Minibinder design against an endolysin

Target endolysin: MALDRKKKSLAAVMGASAAAALVAFTAPREGVSLTPYSDHLANGLATVCYGETNVRMRRYTLPECKQMLADSLADYATRVRDMTPGFDSLTDGQKVAVVDFAYNAGPKNYERSTLRRRYIAKDFPAACDAFLQWRFAAGGTKDCFNPANKCSGIAERRRAARAACLGDTP

Starting binder, 75 residues: VSDDEEDRPEALAPFSPEDRRYYLAAMHYFRPRPGSTGRGQDALAKVRDPALKARLRRRADRYYIVAPGQPPPFD

Here is the predicted structure of the unmutated complex.
């Protein structure tokens, strides 16, 4: 049950500049469809925009899809902020990297991670490198840094998160 | 057990429409194309039937993103 709390916008949770940077970081890595399509790998599950499965299945504009993504990210940004003392003092890149990580790899992974501990300690050379640990798919059997495992999108995303964390992205 | 066999309409028919939808959404999100394990975990949490939730956890372990030495996040 919500404790008299209203959902905050992504900008309200992490600041307008960081929120815009996060959408710009996450959107190309999720991909977009302005019209509903069936995910045949999930037995024809209808999907639209940036992977929305729990909305009306119709055509949307790109700004509508981006707003849905921002709304989805706001929940994860709130969860990361709640478990990361000092979150508000992070750089925009540090906020982007860690919220995208929680979105892609899950907030429970973040909660238990050495990444989170290093973020709290503000050890950002080591914290930024810790994103690279999160490169194994299929329960640990596929190292996505190995191109033969055909999950290079995860590898690229972790390298991009590390770069954002270090201040190497816009 | 085949992933396709467990996802067929007859294998899901005993479960409520709402549980079936969250199950399939979770499977969509856990796959490691760009994937969203967080959205998968949230969909899993909304599945109410314990047998379907257990099935989803077994399937999710095959797709799950991990780091060396980190425990599975489903506990």
């Amino acid at each position: 049950m919500a404790l008299d709390r209203k959902k905050k916008s992504l900008a309200a949770v992490m600041g307008a500049s960081a929120a815009a940077a996060l959408v710009a970081f996450t959107a190309p890595r999720e991909g977009v469809s302005l019209t509903p399509y069936s995910d045949h790998l999930a037995n024809g599950l209808a999907t639209v925009c940036y992977g929305e499965t729990n909305v009306r299945m119709r055509r949307y504009t790109l700004p509508e899809c981006k707003q849905m993504l921002a709304d989805s990210l706001a929940d994860y940004a709130t969860r990361v902020r709640d478990m990361t003392p000092g979150f508000d003092s992070l750089t925009d890149g540090q906020k982007v990297a860690v919220v995208d990580f929680a979105y892609n790899a899950g907030p429970k992974n973040y909660e238990r991670s050495t990444l989170r501990r290093r973020y709290i300690a503000k050890d950002f050379p080591a914290a930024c490198d810790a994103f690279l640990q999160w490169r194994f798919a299929a329960g640990g059997t596929k190292d996505c840094f190995n191109p033969a495992n055909k999950c290079s999108g995860i590898a690229e995303r972790r390298r991009a998160a590390r770069a954002a964390c270090l201040g190497d992205t816009p | 057990v085949s992933d396709d066999e467990e996802d067929r309409p007859e294998a899901l028919a005993p479960f409520s429409p709402e549980d079936r939808r969250y199950y399939l959404a979770a499977m969509h999100y856990f796959r490691p194309r760009p994937g969203s394990t967080g959205r998968g975990q949230d969909a899993l949490a909304k599945v109410r039937d314990p047998a379907l939730k257990a099935r989803l956890r077994r399937r999710a372990d095959r797709y799950y993103i991990v780091a060396p030495g980190q425990p599975p996040p489903f506990d």

The binder's third and fourth helices, with the loop between them, lay against target residues including Asp39, Gly51, Tyr76, Tyr103 and Asn104. Its proline-rich tail ran along the target's Gln133 to Gly139 and reached Lys108 and Arg112. All structures and binding changes here were computed by a prediction model, and none was measured. Each mutant was made from, and compared with, the current lead, initially the starting binder.

1. G38Y and P73N were made together. The binder's Gly38, in helix 4, had hydrogen-bonded through its backbone to the target's Tyr76, while Pro73 in the tail rested on the target's Lys108 and Asn109. The mutant was predicted to bind far more weakly. It could not be placed reliably, so its contacts were unknown. A tyrosine may not have fitted where glycine approached so closely, but neither swap was isolated.

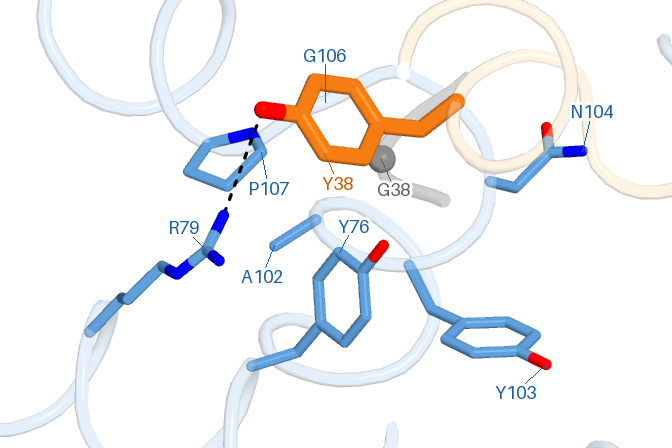
G38Y near the target's Tyr76, Tyr103 and Asn104, with the old side chain gray, the new one orange and target residues blue. Dashes in these pictures mark polar contacts in a single prediction; the text goes by what most predictions agree on, which may be fewer bonds.

2. R8K changed a binder loop residue that had no consistent contact with the target. Predicted binding was essentially unchanged, and the swap was dropped. Lysine found no lasting partner either and kept the positive charge, so probably little was disturbed.

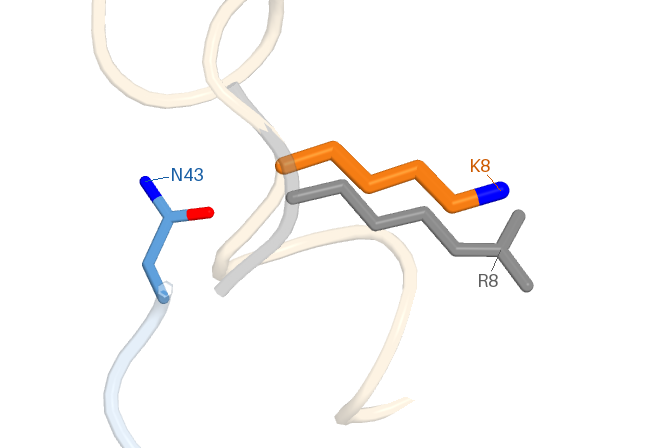
R8K beside the target's Asn43.

3. V66A shortened the binder's Val66, a tail residue whose backbone paired with that of the target's Phe136. This mutant was predicted to bind much more tightly and became the current lead. Ala66 kept the pairing; the binder's Ile65 gained contact with the target's Asn104, while Pro34 lost its backbone bond to that residue. Removing a branched side chain may have let the tail settle more comfortably.

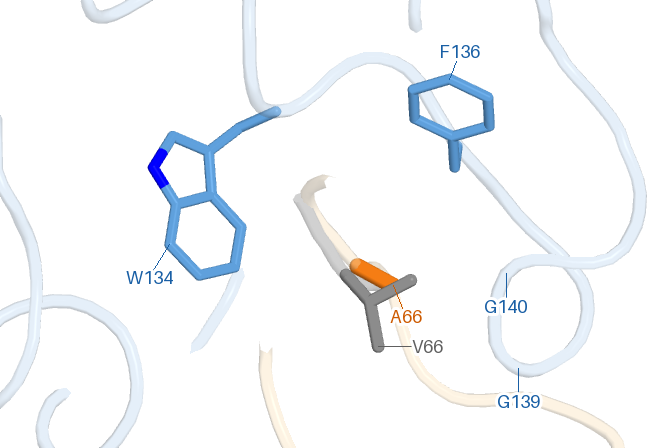
V66A with the target's Trp134, Phe136, Gly139 and Gly140.

4. R62A removed a long, charged side chain from binder helix 5, where Arg62 only grazed the target's Ala138 and Gly139. The prediction was for weaker binding. Ala62 grazed the same residues, but the binder's distant Arg39 lost its salt bridge to the target's Glu30 and its bond to the Gly51 backbone. Arg62 may have supported the binder's shape, since its own contacts did not explain the result.

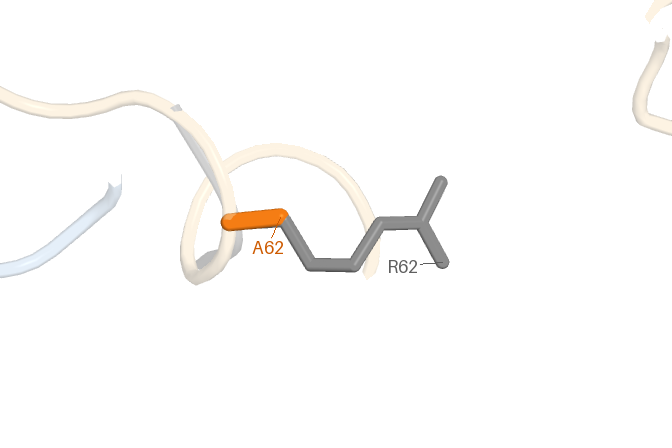
R62A, with no target residue near enough to show.

5. T37V and P71D came as a pair. The binder's Thr37, in helix 4, had shared a backbone hydrogen bond with the target's Asn104 and touched Ala105; Pro71 in the tail lay against the target's Arg112. Binding was predicted to be much weaker. Val37 kept the backbone bond and Asp71 bonded to Arg112 through its backbone, but the binder's Arg39 lost its links to the target's Glu30 and Tyr50. Losing either the hydroxyl or the rigid ring could have been responsible.

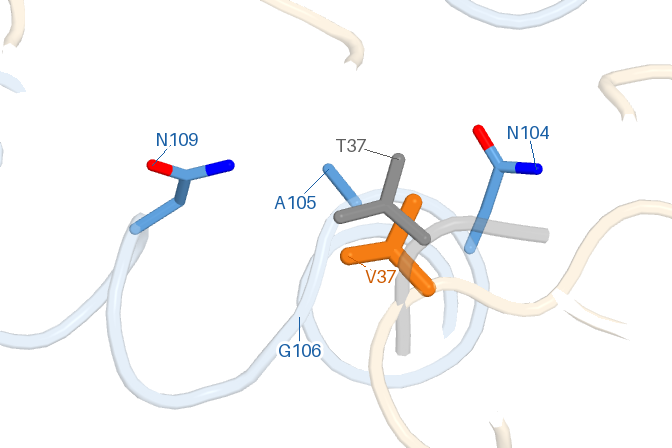
T37V with the target's Asn104, Ala105 and Gly106.

6. S36A took the hydroxyl from the binder's Ser36, a loop residue hydrogen-bonded to the backbone of the target's Tyr103. The mutant was predicted to bind more weakly. Ala36 only brushed the target's Asn104, and the missing hydrogen bond was the likely cost in this lead.

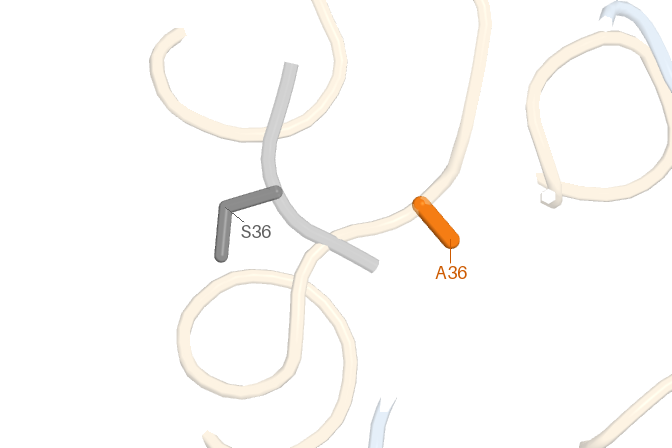
S36A, with the old binder overlaid on the new pose and no target residue within drawing range.

7. R21W and P73V altered binder helix 3 and the tail. Arg21 had hydrogen-bonded to the target's Asn54, and Pro73 had sat against the target's Lys108 and Asn109. Far weaker binding was predicted. Trp21 spread over the target's Leu45, Thr53 and Asn54, and Val73 met its Lys108, Asn109 and Arg112, but the binder's Arg39 again let go of Glu30 and Tyr50 on the target. The new packing apparently did not make up for the lost polar bonds, though the blame could not be divided.

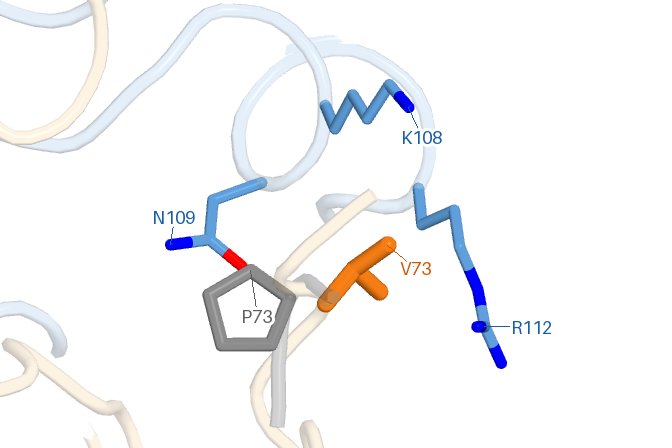
P73V with the target's Lys108, Asn109 and Arg112.

8. E6L and D7N removed two negative charges from binder helix 1. Glu6 had no regular partner, and Asp7 only skimmed the target's Leu41 and Asn43. The mutant was predicted to bind more tightly, and both swaps entered the current lead. Leu6 stayed free, while Asn7 lay against the target's Asn43 and bonded to it through the backbone. A less acidic helix may have approached this loop more easily, but neither swap could be credited alone.

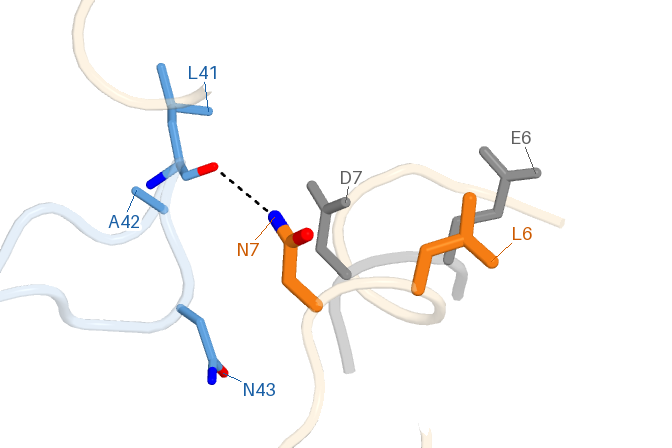
E6L and D7N near the target's Leu41, Ala42 and Asn43.

9. R62E and D75N reversed one binder charge and neutralized another. In the current lead, Arg62 had a backbone hydrogen bond with the target's Gly139, and the terminal Asp75 formed a salt bridge with the target's Lys108. The pair was predicted to bind much more weakly. Glu62 kept only a glancing contact and Asn75 had no stable partner. Both losses plausibly mattered, and the result echoed the earlier removal of Arg62.

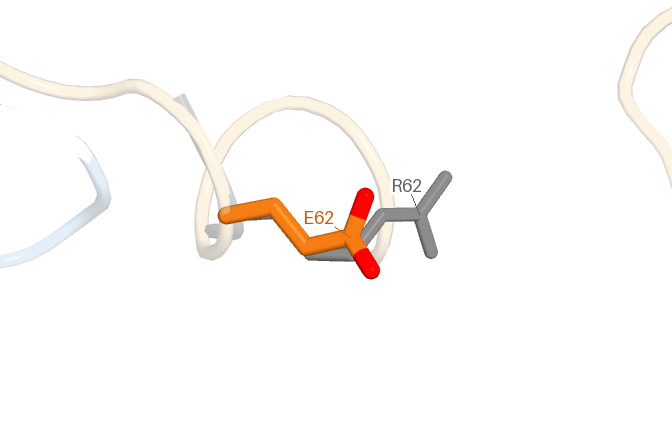
R62E, with no target residue close enough to appear.

10. S36G and Y64D changed two binder loop positions. Ser36 now rested on the target's Tyr103, while Tyr64 lay against the target's Gly139 and hydrogen-bonded to its backbone. Predicted binding fell sharply. Gly36 hardly reached the target, and Asp64 retained only the bond between backbones. A looser loop, the missing aromatic ring or both could have accounted for the fall.

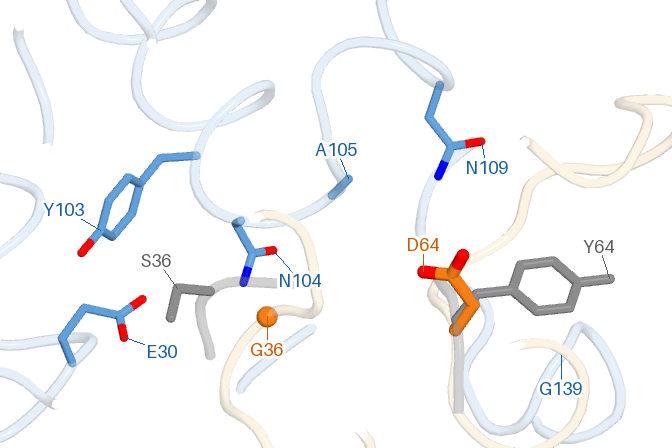
S36G and Y64D with the target's Glu30, Tyr103, Asn104 and Gly139.

11. S36A was tried again, on a lead whose Ser36 touched the target's Tyr103 without the earlier hydrogen bond. This time the mutant was predicted to bind about as well as the lead, which was retained. Ala36 made the same contact. The hydroxyl seemed to matter only when it had a bond to make.

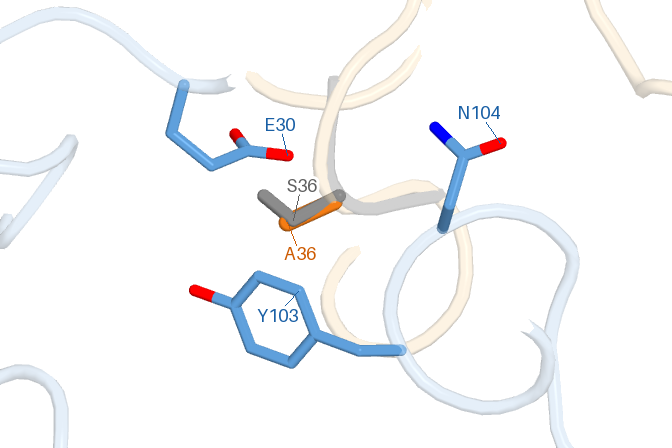
S36A with the target's Glu30, Tyr103 and Asn104.

12. N7L and Q41E were combined. The binder's Asn7 had touched and bonded to the target's Asn43, and Gln41 in helix 4 had hydrogen-bonded to the backbone of the target's Ala105. Predicted binding stayed level, and neither swap was kept. Leu7 preserved the backbone bond, while Glu41 moved to the target's Pro107 and Lys108, bonding to the latter's backbone. The exchanged contacts may have been of similar worth, or the swaps may have offset each other.

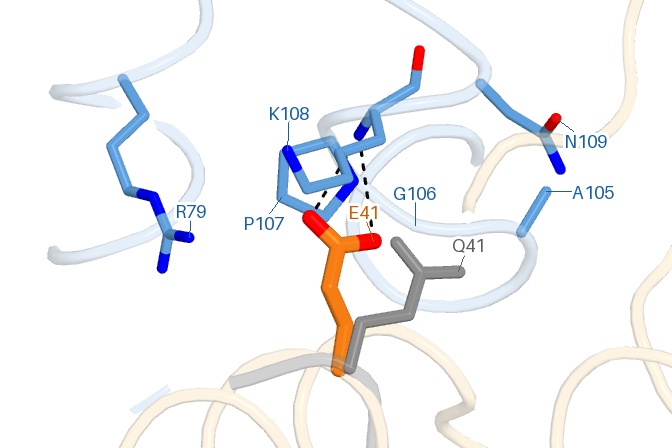
Q41E with the target's Ala105, Pro107 and Lys108.

13. P32E replaced a proline in binder helix 3 that made only faint contact with the target's Leu41. Tighter binding was predicted, and the mutant became the current lead. Glu32 sat near the target's Asp39, a meeting of like charges that could not explain the gain. The binder's Pro9 and Leu24 regained contact with the target's Asn43, and His28 with its Leu45. Removing proline's backbone constraint may have let the helix seat better.

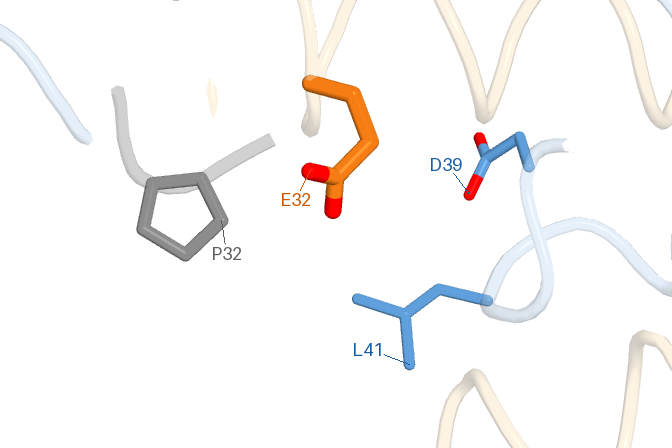
P32E near the target's Asp39 and Leu41, with the old binder overlaid on the new pose.

14. E32H changed the same binder position, where glutamate faced the target's negatively charged Asp39. The mutant was predicted to bind about equally well, so Glu32 stayed. His32 lay against Asp39 without the repulsion. That such different side chains served alike suggested the earlier gain came from losing proline.

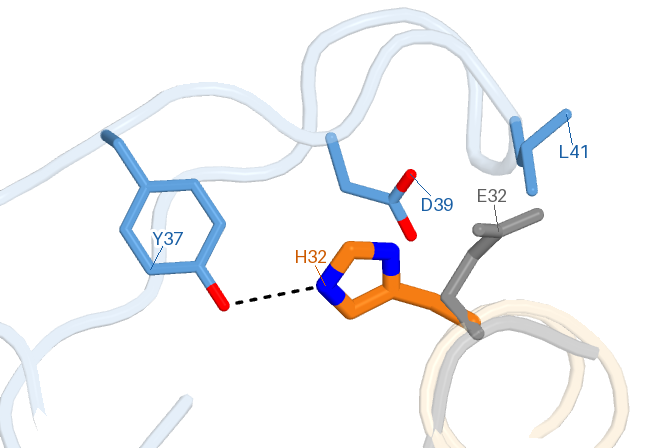
E32H with the target's Tyr37, Asp39 and Leu41.

15. Y29Q and A67Q introduced glutamines into binder helix 3 and the tail. Tyr29 had covered and hydrogen-bonded to the target's Gly51 and Thr53, and Ala67 had nestled against the target's Gln133 and Trp134. The mutant was predicted to bind far more weakly. Gln29 kept only the bond to Gly51, whereas Gln67 held its contacts and added a bond to Gln133. The lost ring was the likelier cause, although crowding in the tail could not be excluded.

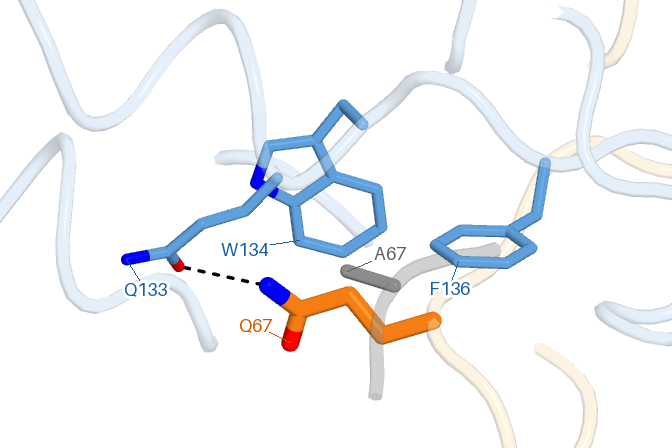
A67Q with the target's Gln133, Trp134 and Phe136.

16. P73A alone replaced the binder proline that rested on the target's Lys108 and Asn109. It was predicted to bind more weakly. Ala73 touched the target's Lys108 and Arg112 instead, and the binder's Pro71 came away from Arg112. The ring probably held the tail in shape, consistent with both earlier double mutants that lacked it.

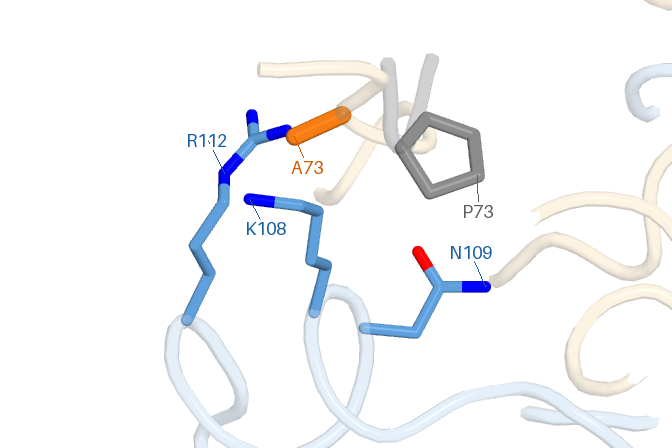
P73A with the target's Lys108, Asn109 and Arg112.

17. P9F put an aromatic side chain in binder helix 2, where Pro9 touched the target's Asn43. Predicted binding weakened. Phe9 found no lasting contact, and the binder's Asn7 and Leu24 lost their holds on the target's Leu41 and Asn43, respectively. The compact proline probably suited this loop better than a bulky ring.

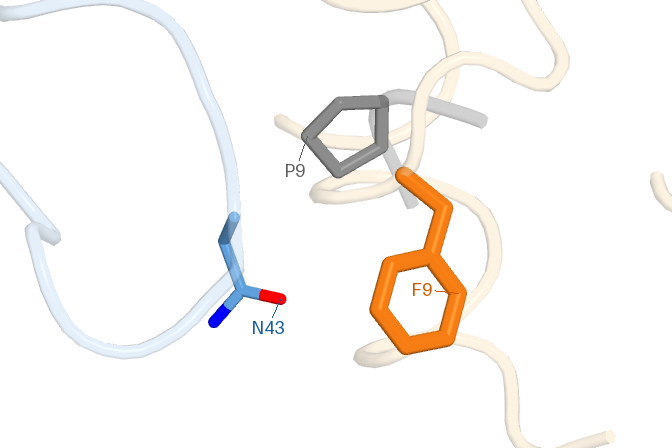
P9F beside the target's Asn43.

The best design was mutant 13, carrying E6L, D7N, P32E and V66A. Its interface was modelled with confidence, and it was predicted to bind much more tightly than the starting binder.

Final binder: VSDDELNRPEALAPFSPEDRRYYLAAMHYFRERPGSTGRGQDALAKVRDPALKARLRRRADRYYIAAPGQPPPFD

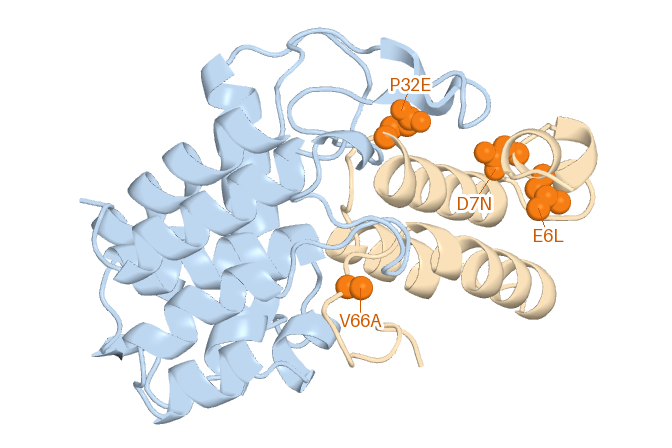
The final complex, with the target pale blue, the binder pale orange and side chains changed from the start as orange spheres.

The predictions favored a polar core, with the binder's Thr37 and Gly38 bonded through their backbones to the target's Asn104, Arg39 reaching its Glu30, Tyr50 and Tyr103, and Asp42 paired with its Arg79. Beside these, the binder's His28 met the target's Asp39, and the aromatic Tyr29 covered its Gly51 and Thr53. Several weaker mutants disturbed the binder's Arg39 from a distance, although it and Asp42 and His28 were never swapped themselves.

Single swaps favored a small alanine at binder position 66, where the backbone paired with the target's Phe136, along with arginine at 62, proline at 9 and 73, and glutamate or histidine at 32. Serine was the safer choice at 36. Paired swaps gave less certain support to neutral residues at 6 and 7, tyrosine at 29 and 64, and an acid at 75 for the target's Lys108. The changes to avoid, by these predictions, were bulk at binder positions 9, 66 and possibly 38, proline at 32, and trading established polar bonds for more hydrophobic contact.